The target is a C-type lysozyme inhibitor domain-containing protein from Alphaproteobacteria.

Target sequence: MNHRQAAIFAVVLVAGTLAGRSQASAQSTFRNYRCADGTQFIVGFFQYDSRAHLQLDGKAVTLLKRLTVSGSRYSGGGVTLRITKAGLATLKHATRPATACELA

Starting antibody Fv, with heavy (HC) and light (LC) chains each numbered sequentially: VH: QVQLVQSGAEVKKPGSSVKVSCKASGYTTNQAANSWVRQAPGQGLEYLGIIFSIFGVTNYNEKFKGRVTITADKSTSTAYMELSSLRSEDTAVYYCARSDVAVGGVVTPFDVWGQGTMVTVSS VL: DVVMTQSPLSLPVTLGQPASISCRSSQSLVDSDGNTYLYWFQQRPGQSPRRLIYEVSKRDSGVPDRFSGSGSGTDFTLKISRVEAEDVGVYYCMQTIHDLQTFGQGTKLEIK

The two are predicted to dock like this:
Amino acid sequence: MNHRQAAIFAVVLVAGTLAGRSQASAQSTFRNYRCADGTQFIVGFFQYDSRAHLQLDGKAVTLLKRLTVSGSRYSGGGVTLRITKAGLATLKHATRPATACELA
Amino acid sequence: QVQLVQSGAEVKKPGSSVKVSCKASGYTTNQAANSWVRQAPGQGLEYLGIIFSIFGVTNYNEKFKGRVTITADKSTSTAYMELSSLRSEDTAVYYCARSDVAVGGVVTPFDVWGQGTMVTVSS
Amino acid sequence: DVVMTQSPLSLPVTLGQPASISCRSSQSLVDSDGNTYLYWFQQRPGQSPRRLIYEVSKRDSGVPDRFSGSGSGTDFTLKISRVEAEDVGVYYCMQTIHDLQTFGQGTKLEIK
């Protein structure tokens, strides 16, 4: 398996465009999500930074990019965020069950 | 409408530091970013760095790494740029600028600019 | 670093005539999303810069339609179809796709 190690992404709304072995995004973008359990959060993706930065419950949380077979997966600080290529998300934080989230 | 109002002109000696403020008034969003750009007399625009205050994320021009610090105070809607170890070559007008971010969209840079702050470094 | 090179650096123009400013980047400005992140700014004498064009060819609100941007990849052009007295100033191209935002050197437009 001789895949490229990374792809540079401008993370744009809709579909997680990040490849499984990706470089930091070349363009910053922000998304608002509203979740079924009532949680709302803002996620930001920044130029040359493969991490996802969340504003969740008034706190900044930085998530590391993780390997996945489809879409994007990020985790850190007890938080896991999955984003499908269609832009739908699943958030797991603290001791709460995973919750489905839509772009707000 | 959004306005960015910067602190007044400063005269500094070599080796000192300067801290310029940039206060946003009017409608702003938490997704807005504050950038800093400078312009030496008769010269072009030079980017210094950016802060996204809601995430605590900064990015600096490598030329100024170690000398520039950009901070923000969300409670007062004010961003700050501090430049240390001043030299005569740092004499310039310092601008703050906002980058607008649409929900679910890309960052569109430098859509609103402050009036500029003249910093003169002389012995 | 991405180097942005403008030409000409000085552009004297007769009122009512067209003007054309070239900007070349040392690297492609096309991102993985297929978009191109090239911007144009105007700085009138004694004023702060003002954004004119975003993403190569999109005019900001309030920018007259005599201003147009074009180009792709590494070569970009700002055109003014009929120069007016209020167009006097310095024009900058800028990129945001690589390590840091960088400006071209500026093109000073003057009425001759």
């Amino acid at each position: 398996m001789n895949h490229r190690q990374a792809a540079i992404f401008a993370v744009v709304l809709v579909a997680g465009t990040l490849a499984g072995r990706s470089q930091a995004s070349a363009q910053s973008t922000f998304r608002n999500y509203r979740c079924a359990d009532g949680t709302q959060f803002i996620v930001g993706f920044f130029q040359y930074d493969s991490r996802a930065h969340l504003q969740l419950d008034g706190k900044a949380v930085t998530l590391l990019k993780r390997l996945t077979v489809s879409g994007s997966r990020y985790s850190g600080g007890g938080v896991t965020l999955r984003i499908t290529k269609a832009g739908l998300a699943t958030l797991k934080h603290a001791t709460r069950p995973a919750t489905a989230c839509e772009l707000a | 409408q959004v306005q960015l109002v910067q602190s007044g002109a400063e005269v500094k000696k070599p080796g000192s530091s300067v801290k310029v403020s940039c206060k946003a008034s009017g409608y702003t969003t938490n997704q807005a970013a504050n950038s800093w750009v400078r312009q030496a007399p008769g010269q072009g625009l030079e980017y210094l760095g950016i802060i996204f205050s809601i995430f605590g994320v900064t990015n600096y021009n490598e030329k100024f790494k170690g000398r520039v610090t950009i901070t923000a105070d969300k409670s007062t809607s004010t961003a700050y740029m501090e430049l240390s170890s001043l030299r005569s070559e740092d004499t310039a007008v310092y601008y703050c600028a906002r980058s607008d971010v649409a929900v679910g969209g890309v960052v569109t840079p430098f859509d609103v600019w402050g009036q500029g702050t003249m910093v003169t470094v002389s012995s | 670093d991405v180097v942005m090179t403008q030409s000409p650096l000085s552009l004297p123009v007769t009122l009512g005539q067209p003007a054309s400013i070239s900007c070349r980047s040392s690297q492609s400005l096309v991102d993985s999303d297929g978009n191109t992140y090239l911007y144009w700014f105007q700085q009138r004498p004694g004023q702060s810069p003002r954004r004119l064009i975003y993403e190569v060819s999109k005019r900001d609100s309030g920018v007259p339609d005599r201003f147009s941007g074009s180009g792709s990849g590494t070569d970009f052009t700002l055109k003014i179809s009929r120069v007016e007295a209020e167009d006097v100033g310095v024009y900058y191209c800028m990129q945001t796709i690589h390590d840091l935002q960088t400006f071209g050197q500026g093109t000073k437009l003057e009425i001759k």

Every structure and outcome here is predicted, and none comes from measurement.

What does HC Val107Asp do in CDR-H3, where the valine has no known partners because the starting design cannot be placed reliably on the target? It ranks lower, and the starting design remains the incumbent. The placement is still uncertain, so contacts cannot explain the result.

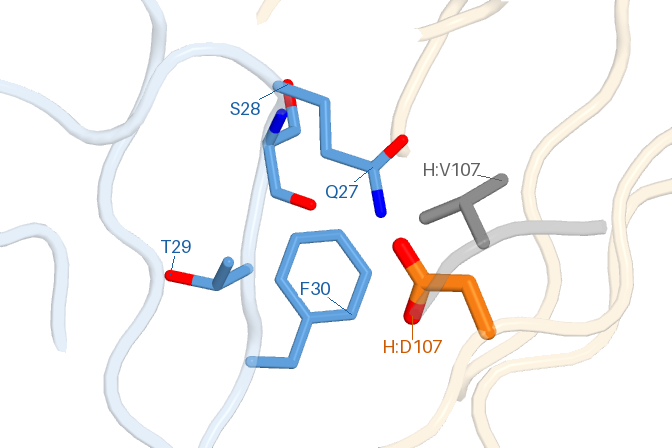
HC Val107Asp near target Gln27 to Phe30, with the old side chain gray, the new one orange and target residues blue. Throughout, dashed lines are the polar contacts of just the one model drawn; the text follows the consensus of the predictions, so the two can differ.

How does HC Phe55Tyr + LC Tyr39Trp fare, enlarging aromatic residues in CDR-H2 and CDR-L1 whose partners are equally unknown? The pair is computed to be unfavorable and is dropped. No dependable binding mode emerges, and neither substitution can be blamed alone.

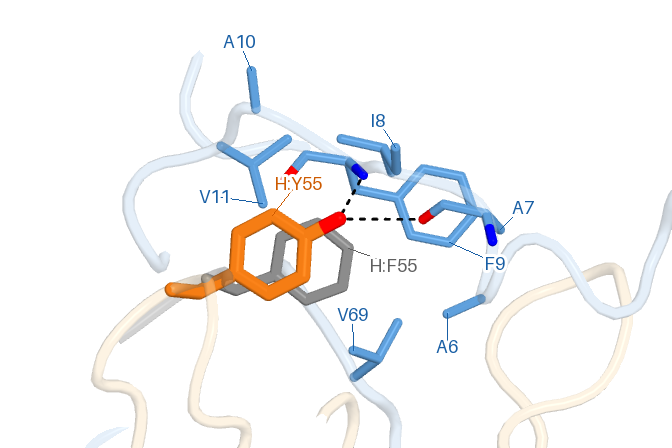
HC Phe55Tyr with target Ala6 to Val11 and Val69, the old binder overlaid on the new pose.

What about HC Phe52Thr, which trades a CDR-H2 ring with no established contacts for a small polar side chain? This is predicted to impair binding and is discarded. The complex remains too uncertain to show why.

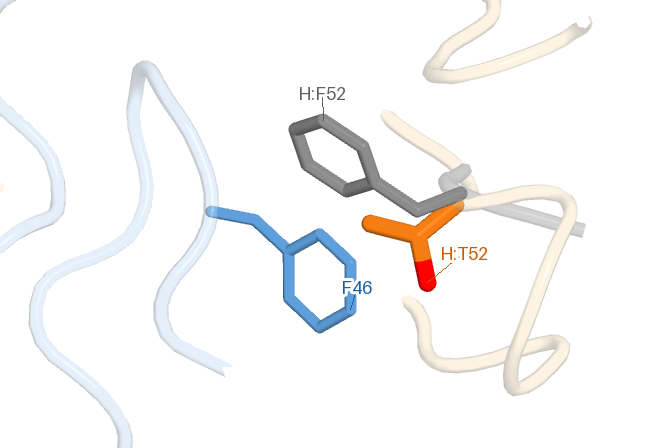
HC Phe52Thr with target Phe46, the old binder overlaid on the new pose.

What follows from LC Asp99Lys, a charge reversal in CDR-H3 where the aspartate's partners are also unknown? It ranks higher and becomes the incumbent. The antibody now adopts a credible pose, with LC Lys99 against target Tyr48. Either the new charge or the longer side chain could be responsible.

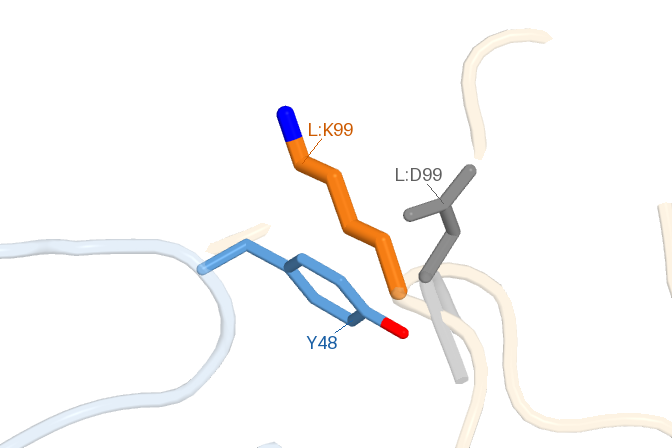
LC Asp99Lys beside target Tyr48.

HC Phe52 now lies against target Ser28, Phe30 and Phe46, and LC Tyr37, in CDR-L1, against target Gln27. What does HC Phe52Tyr + LC Tyr37Phe do? The ranking is about the same, so the incumbent stays. Both rings keep their partners, HC Tyr52 adds a hydrogen bond to target Ser28, and LC Asp31 loses its bonds to target Ser25 and Ala26. Gains and losses may cancel.

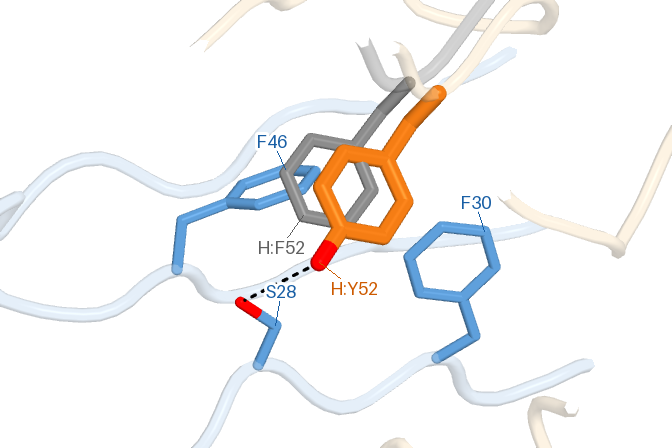
HC Phe52Tyr among target Ser28, Phe30 and Phe46.

How does LC Lys99Glu compare, returning a negative charge to the residue beside target Tyr48? Predicted binding is essentially unchanged, and lysine is retained. Glutamate also rests on that ring and adds a hydrogen bond through its backbone. Since either charge serves, lysine's advantage over aspartate probably lies in its length.

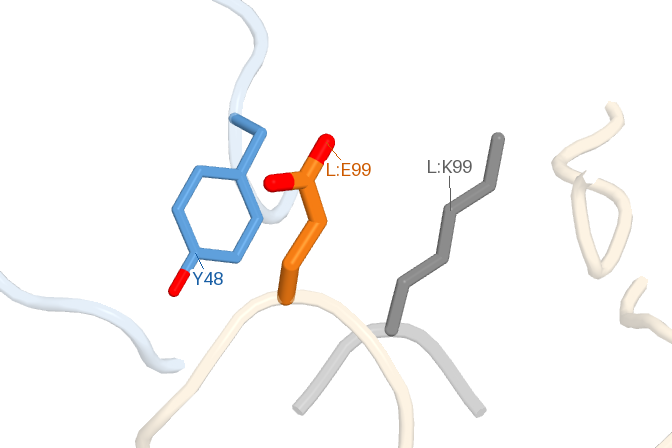
LC Lys99Glu beside target Tyr48.

What happens with HC Phe52Tyr + LC His98Glu, where the phenylalanine meets target Ser28, Phe30 and Phe46 and the CDR-L3 histidine only grazes target Gln47 and Tyr48? The pair is expected to enhance affinity and is carried forward. HC Tyr52 keeps its packing and hydrogen-bonds to target Ser28. The backbone of LC Glu98 bonds to target Gln47, and LC Lys99 moves from target Tyr48 to Gln47. The added polar contacts may help, though neither substitution is tested alone.

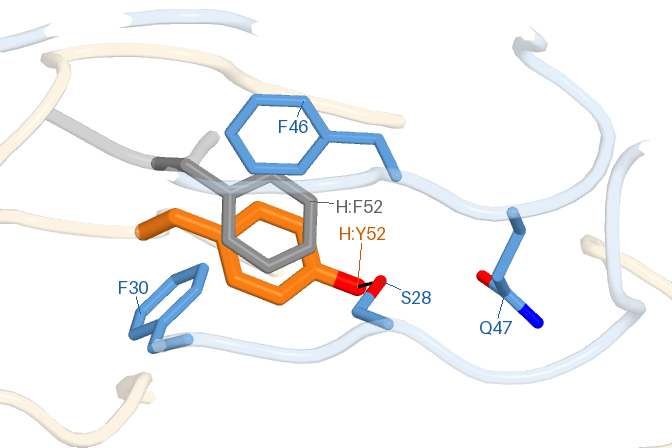
HC Phe52Tyr with target Ser28, Phe30, Phe46 and Gln47.

HC Val101 in CDR-H3 touches target Phe30, LC Asp33 in CDR-L1 has no consistent partner, and LC Thr96 in CDR-L3 hydrogen-bonds to target Gln27. Where does HC Val101Ile + LC Asp33Gln + LC Thr96Ser lead? It is superior by the score and becomes the incumbent.

HC Ile101 stays on target Phe30, LC Gln33 remains free, and LC Ser96 only brushes target Gln27. As the antibody shifts, HC Phe55 reaches target Val43, HC Val57 meets target His53, and the LC Ile97 backbone bonds to target Gln47, while HC Tyr52 leaves target Ser28. The benefit may come from this overall reseating.

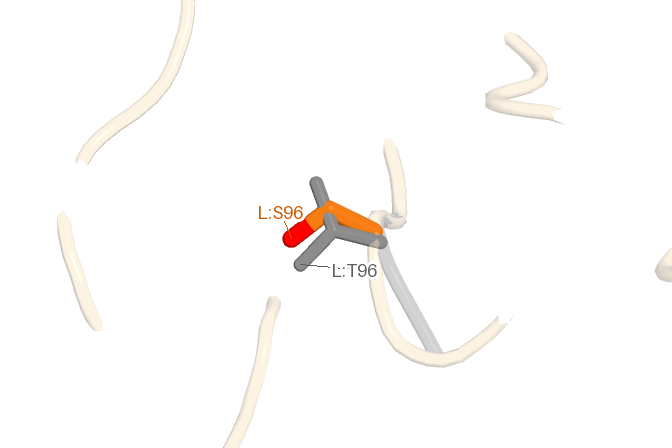
LC Thr96Ser, the old binder overlaid on the new pose, with no target residue near enough to draw.

What if HC Tyr52Phe + HC Ile101Val + LC Glu98His restores three starting residues? In the incumbent, the tyrosine touches target Phe30 and Phe46, the isoleucine touches target Phe30, and the glutamate lies against and hydrogen-bonds to target Tyr48. The variant ranks far lower and is rejected. All three positions keep their packing partners, but the bond to target Tyr48 disappears and HC Val107 loses target Phe30. These losses may contribute, though the cost cannot be divided among the substitutions.

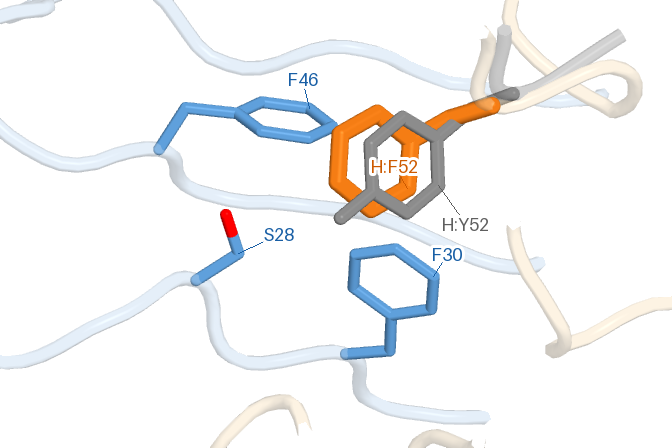
HC Tyr52Phe with target Ser28, Phe30 and Phe46.

How does HC Tyr52Phe + HC Gly105Val + LC Tyr37Thr turn out? HC Tyr52 sits on target Phe30 and Phe46, HC Gly105 in CDR-H3 skims target Ser28 to Phe30, and LC Tyr37 meets target Gln27. The set is expected to reduce affinity and is not kept. The new residues make similar contacts, while HC Phe55 loses target Val43. Valine might restrict the loop, or threonine might offer less surface than a ring, but the cause is unclear.

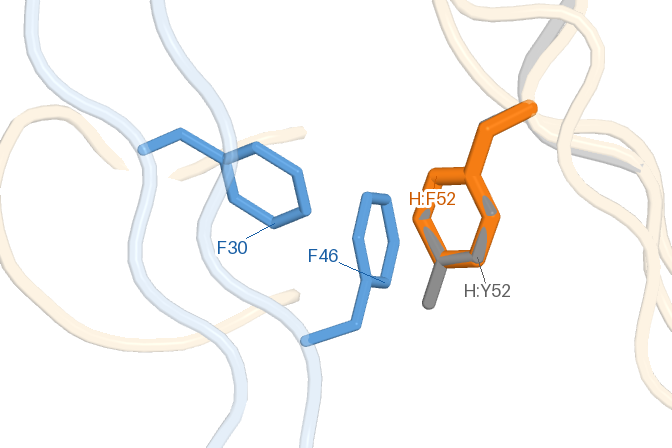
HC Tyr52Phe against target Phe30 and Phe46.

HC Val57 in CDR-H2 contacts target Phe46 and His53, LC Val30 in CDR-L1 grazes target Ala24, and LC Glu98 bonds to target Tyr48. What comes of enlarging them with HC Val57Phe + LC Val30Met + LC Glu98Tyr? This trial is inferior by the score, so the incumbent holds. The first two positions keep their partners, but the antibody shifts, and LC Tyr98 makes only glancing contacts without the hydrogen bond. Losing that bond or accommodating the extra bulk could explain the result.

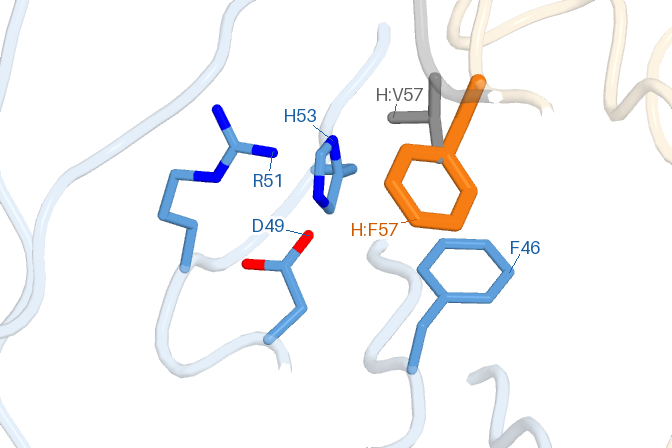
HC Val57Phe with target Phe46, Asp49, Arg51 and His53.

What is the effect of HC Ser53Pro + LC Tyr37Phe, given that the CDR-H2 serine has no lasting target contact and the tyrosine rests on target Gln27? It ranks about level and is not adopted. Proline likewise finds no partner, phenylalanine keeps target Gln27, and HC Phe55 loses target Val43. The hydroxyl of LC Tyr37 appears dispensable.

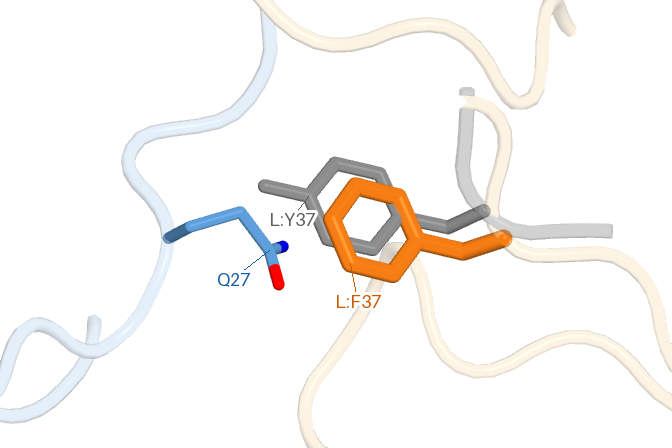
LC Tyr37Phe beside target Gln27.

And HC Tyr52Phe + HC Val57Ile + LC Tyr37Asp, where the HC residues together cover target Phe30, Phe46 and His53 and the LC ring covers target Gln27? It is predicted to impair binding greatly and is set aside. The pose moves, and although both HC positions keep their partners, LC Asp37 no longer holds onto the target. A short, charged side chain probably replaces that ring poorly, but the HC substitutions may share the blame.

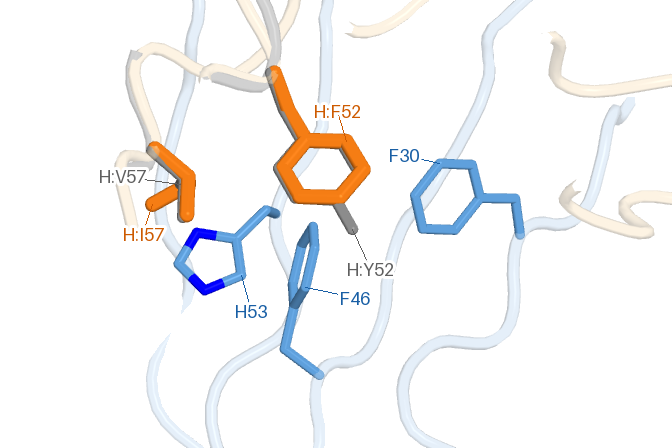
HC Tyr52Phe + HC Val57Ile with target Phe30, Phe46 and His53, the old binder overlaid on the new pose.

What does HC Gly56Asp + LC Tyr37Phe + LC Gln101Tyr bring? The tyrosine touches target Gln27, while the CDR-H2 glycine and CDR-L3 glutamine have no stable target partners. The combination is computed to be favorable and becomes the incumbent. HC Asp56 lightly touches target Ala60, LC Phe37 keeps target Gln27, and LC Tyr101 makes no persistent contact. These contacts do not explain the gain, which might reflect a change in loop shape or support.

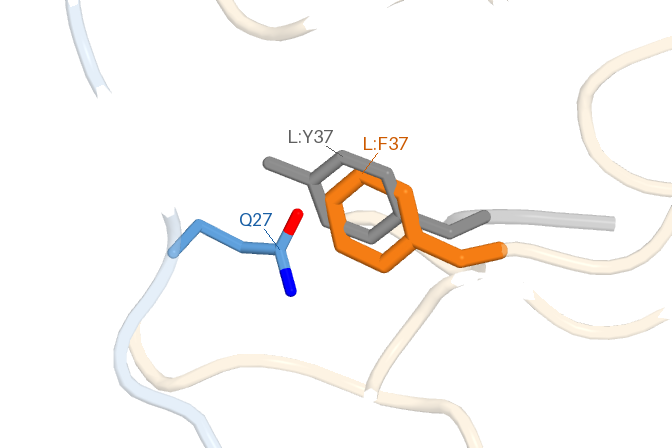
LC Tyr37Phe with target Gln27.

HC Phe55 lies among target Phe30, Ile42, Val43, Gly44, Phe46, His53 and Leu54. How does HC Phe55Gly fare? It is expected to reduce affinity sharply, and phenylalanine stays. Glycine gains a backbone hydrogen bond to target Gln55 but gives up all the ring's packing, and LC Glu98 and Lys99 no longer pack against target Tyr48. This lone substitution suggests that the ring anchors the antibody on the target's strands.

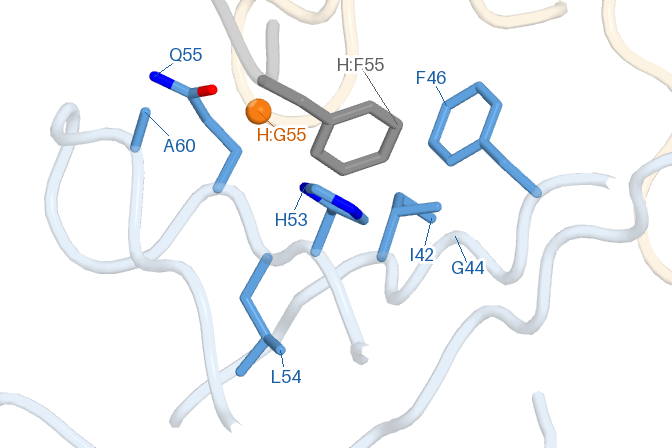
HC Phe55Gly with target Ile42, Gly44, Phe46, His53, Leu54, Gln55 and Ala60.

The best design ranks far higher than the start and carries HC Phe52Tyr + HC Gly56Asp + HC Val101Ile + LC Asp33Gln + LC Tyr37Phe + LC Thr96Ser + LC His98Glu + LC Asp99Lys + LC Gln101Tyr.

Its sequence: VH: QVQLVQSGAEVKKPGSSVKVSCKASGYTTNQAANSWVRQAPGQGLEYLGIIYSIFDVTNYNEKFKGRVTITADKSTSTAYMELSSLRSEDTAVYYCARSDIAVGGVVTPFDVWGQGTMVTVSS VL: DVVMTQSPLSLPVTLGQPASISCRSSQSLVDSQGNTFLYWFQQRPGQSPRRLIYEVSKRDSGVPDRFSGSGSGTDFTLKISRVEAEDVGVYYCMQSIEKLYTFGQGTKLEIK

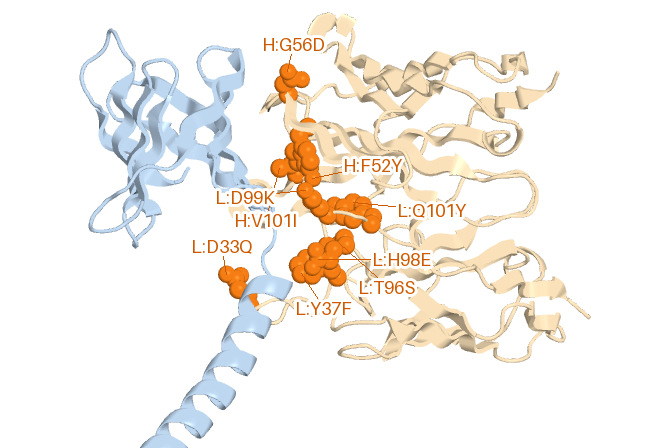
The final complex, with the target pale blue, the binder pale orange and side chains that differ from the start as orange spheres.

The predictions favor a binder that covers the target's largely nonpolar strand surface with rings and aliphatic side chains. In the confidently modelled final interface, HC Phe55 is central, and HC Tyr52 lies on target Phe30 and Phe46. HC Ile101 and Val107 also meet target Phe30, while HC Ile54 and Val57 extend the cover to target Ile42 and His53. HC Gly104 bonds backbone to backbone with target Phe30.

At the target's loops, the predictions favor a ring at LC position 37 against target Gln27, glutamate at LC 98 bonding to target Tyr48, and a long side chain of either charge at LC 99. Backbone hydrogen bonds from CDR-L3 to target Gln27 and Gln47 complete this edge.

Above all, they argue against removing the HC Phe55 ring, and also against threonine at HC 52 or aspartate at HC 107. Less certainly, since these changes appear only in combinations, they disfavor returning HC Tyr52 to phenylalanine, enlarging HC Val57, replacing LC Glu98 with a ring, or putting a small polar residue at LC 37.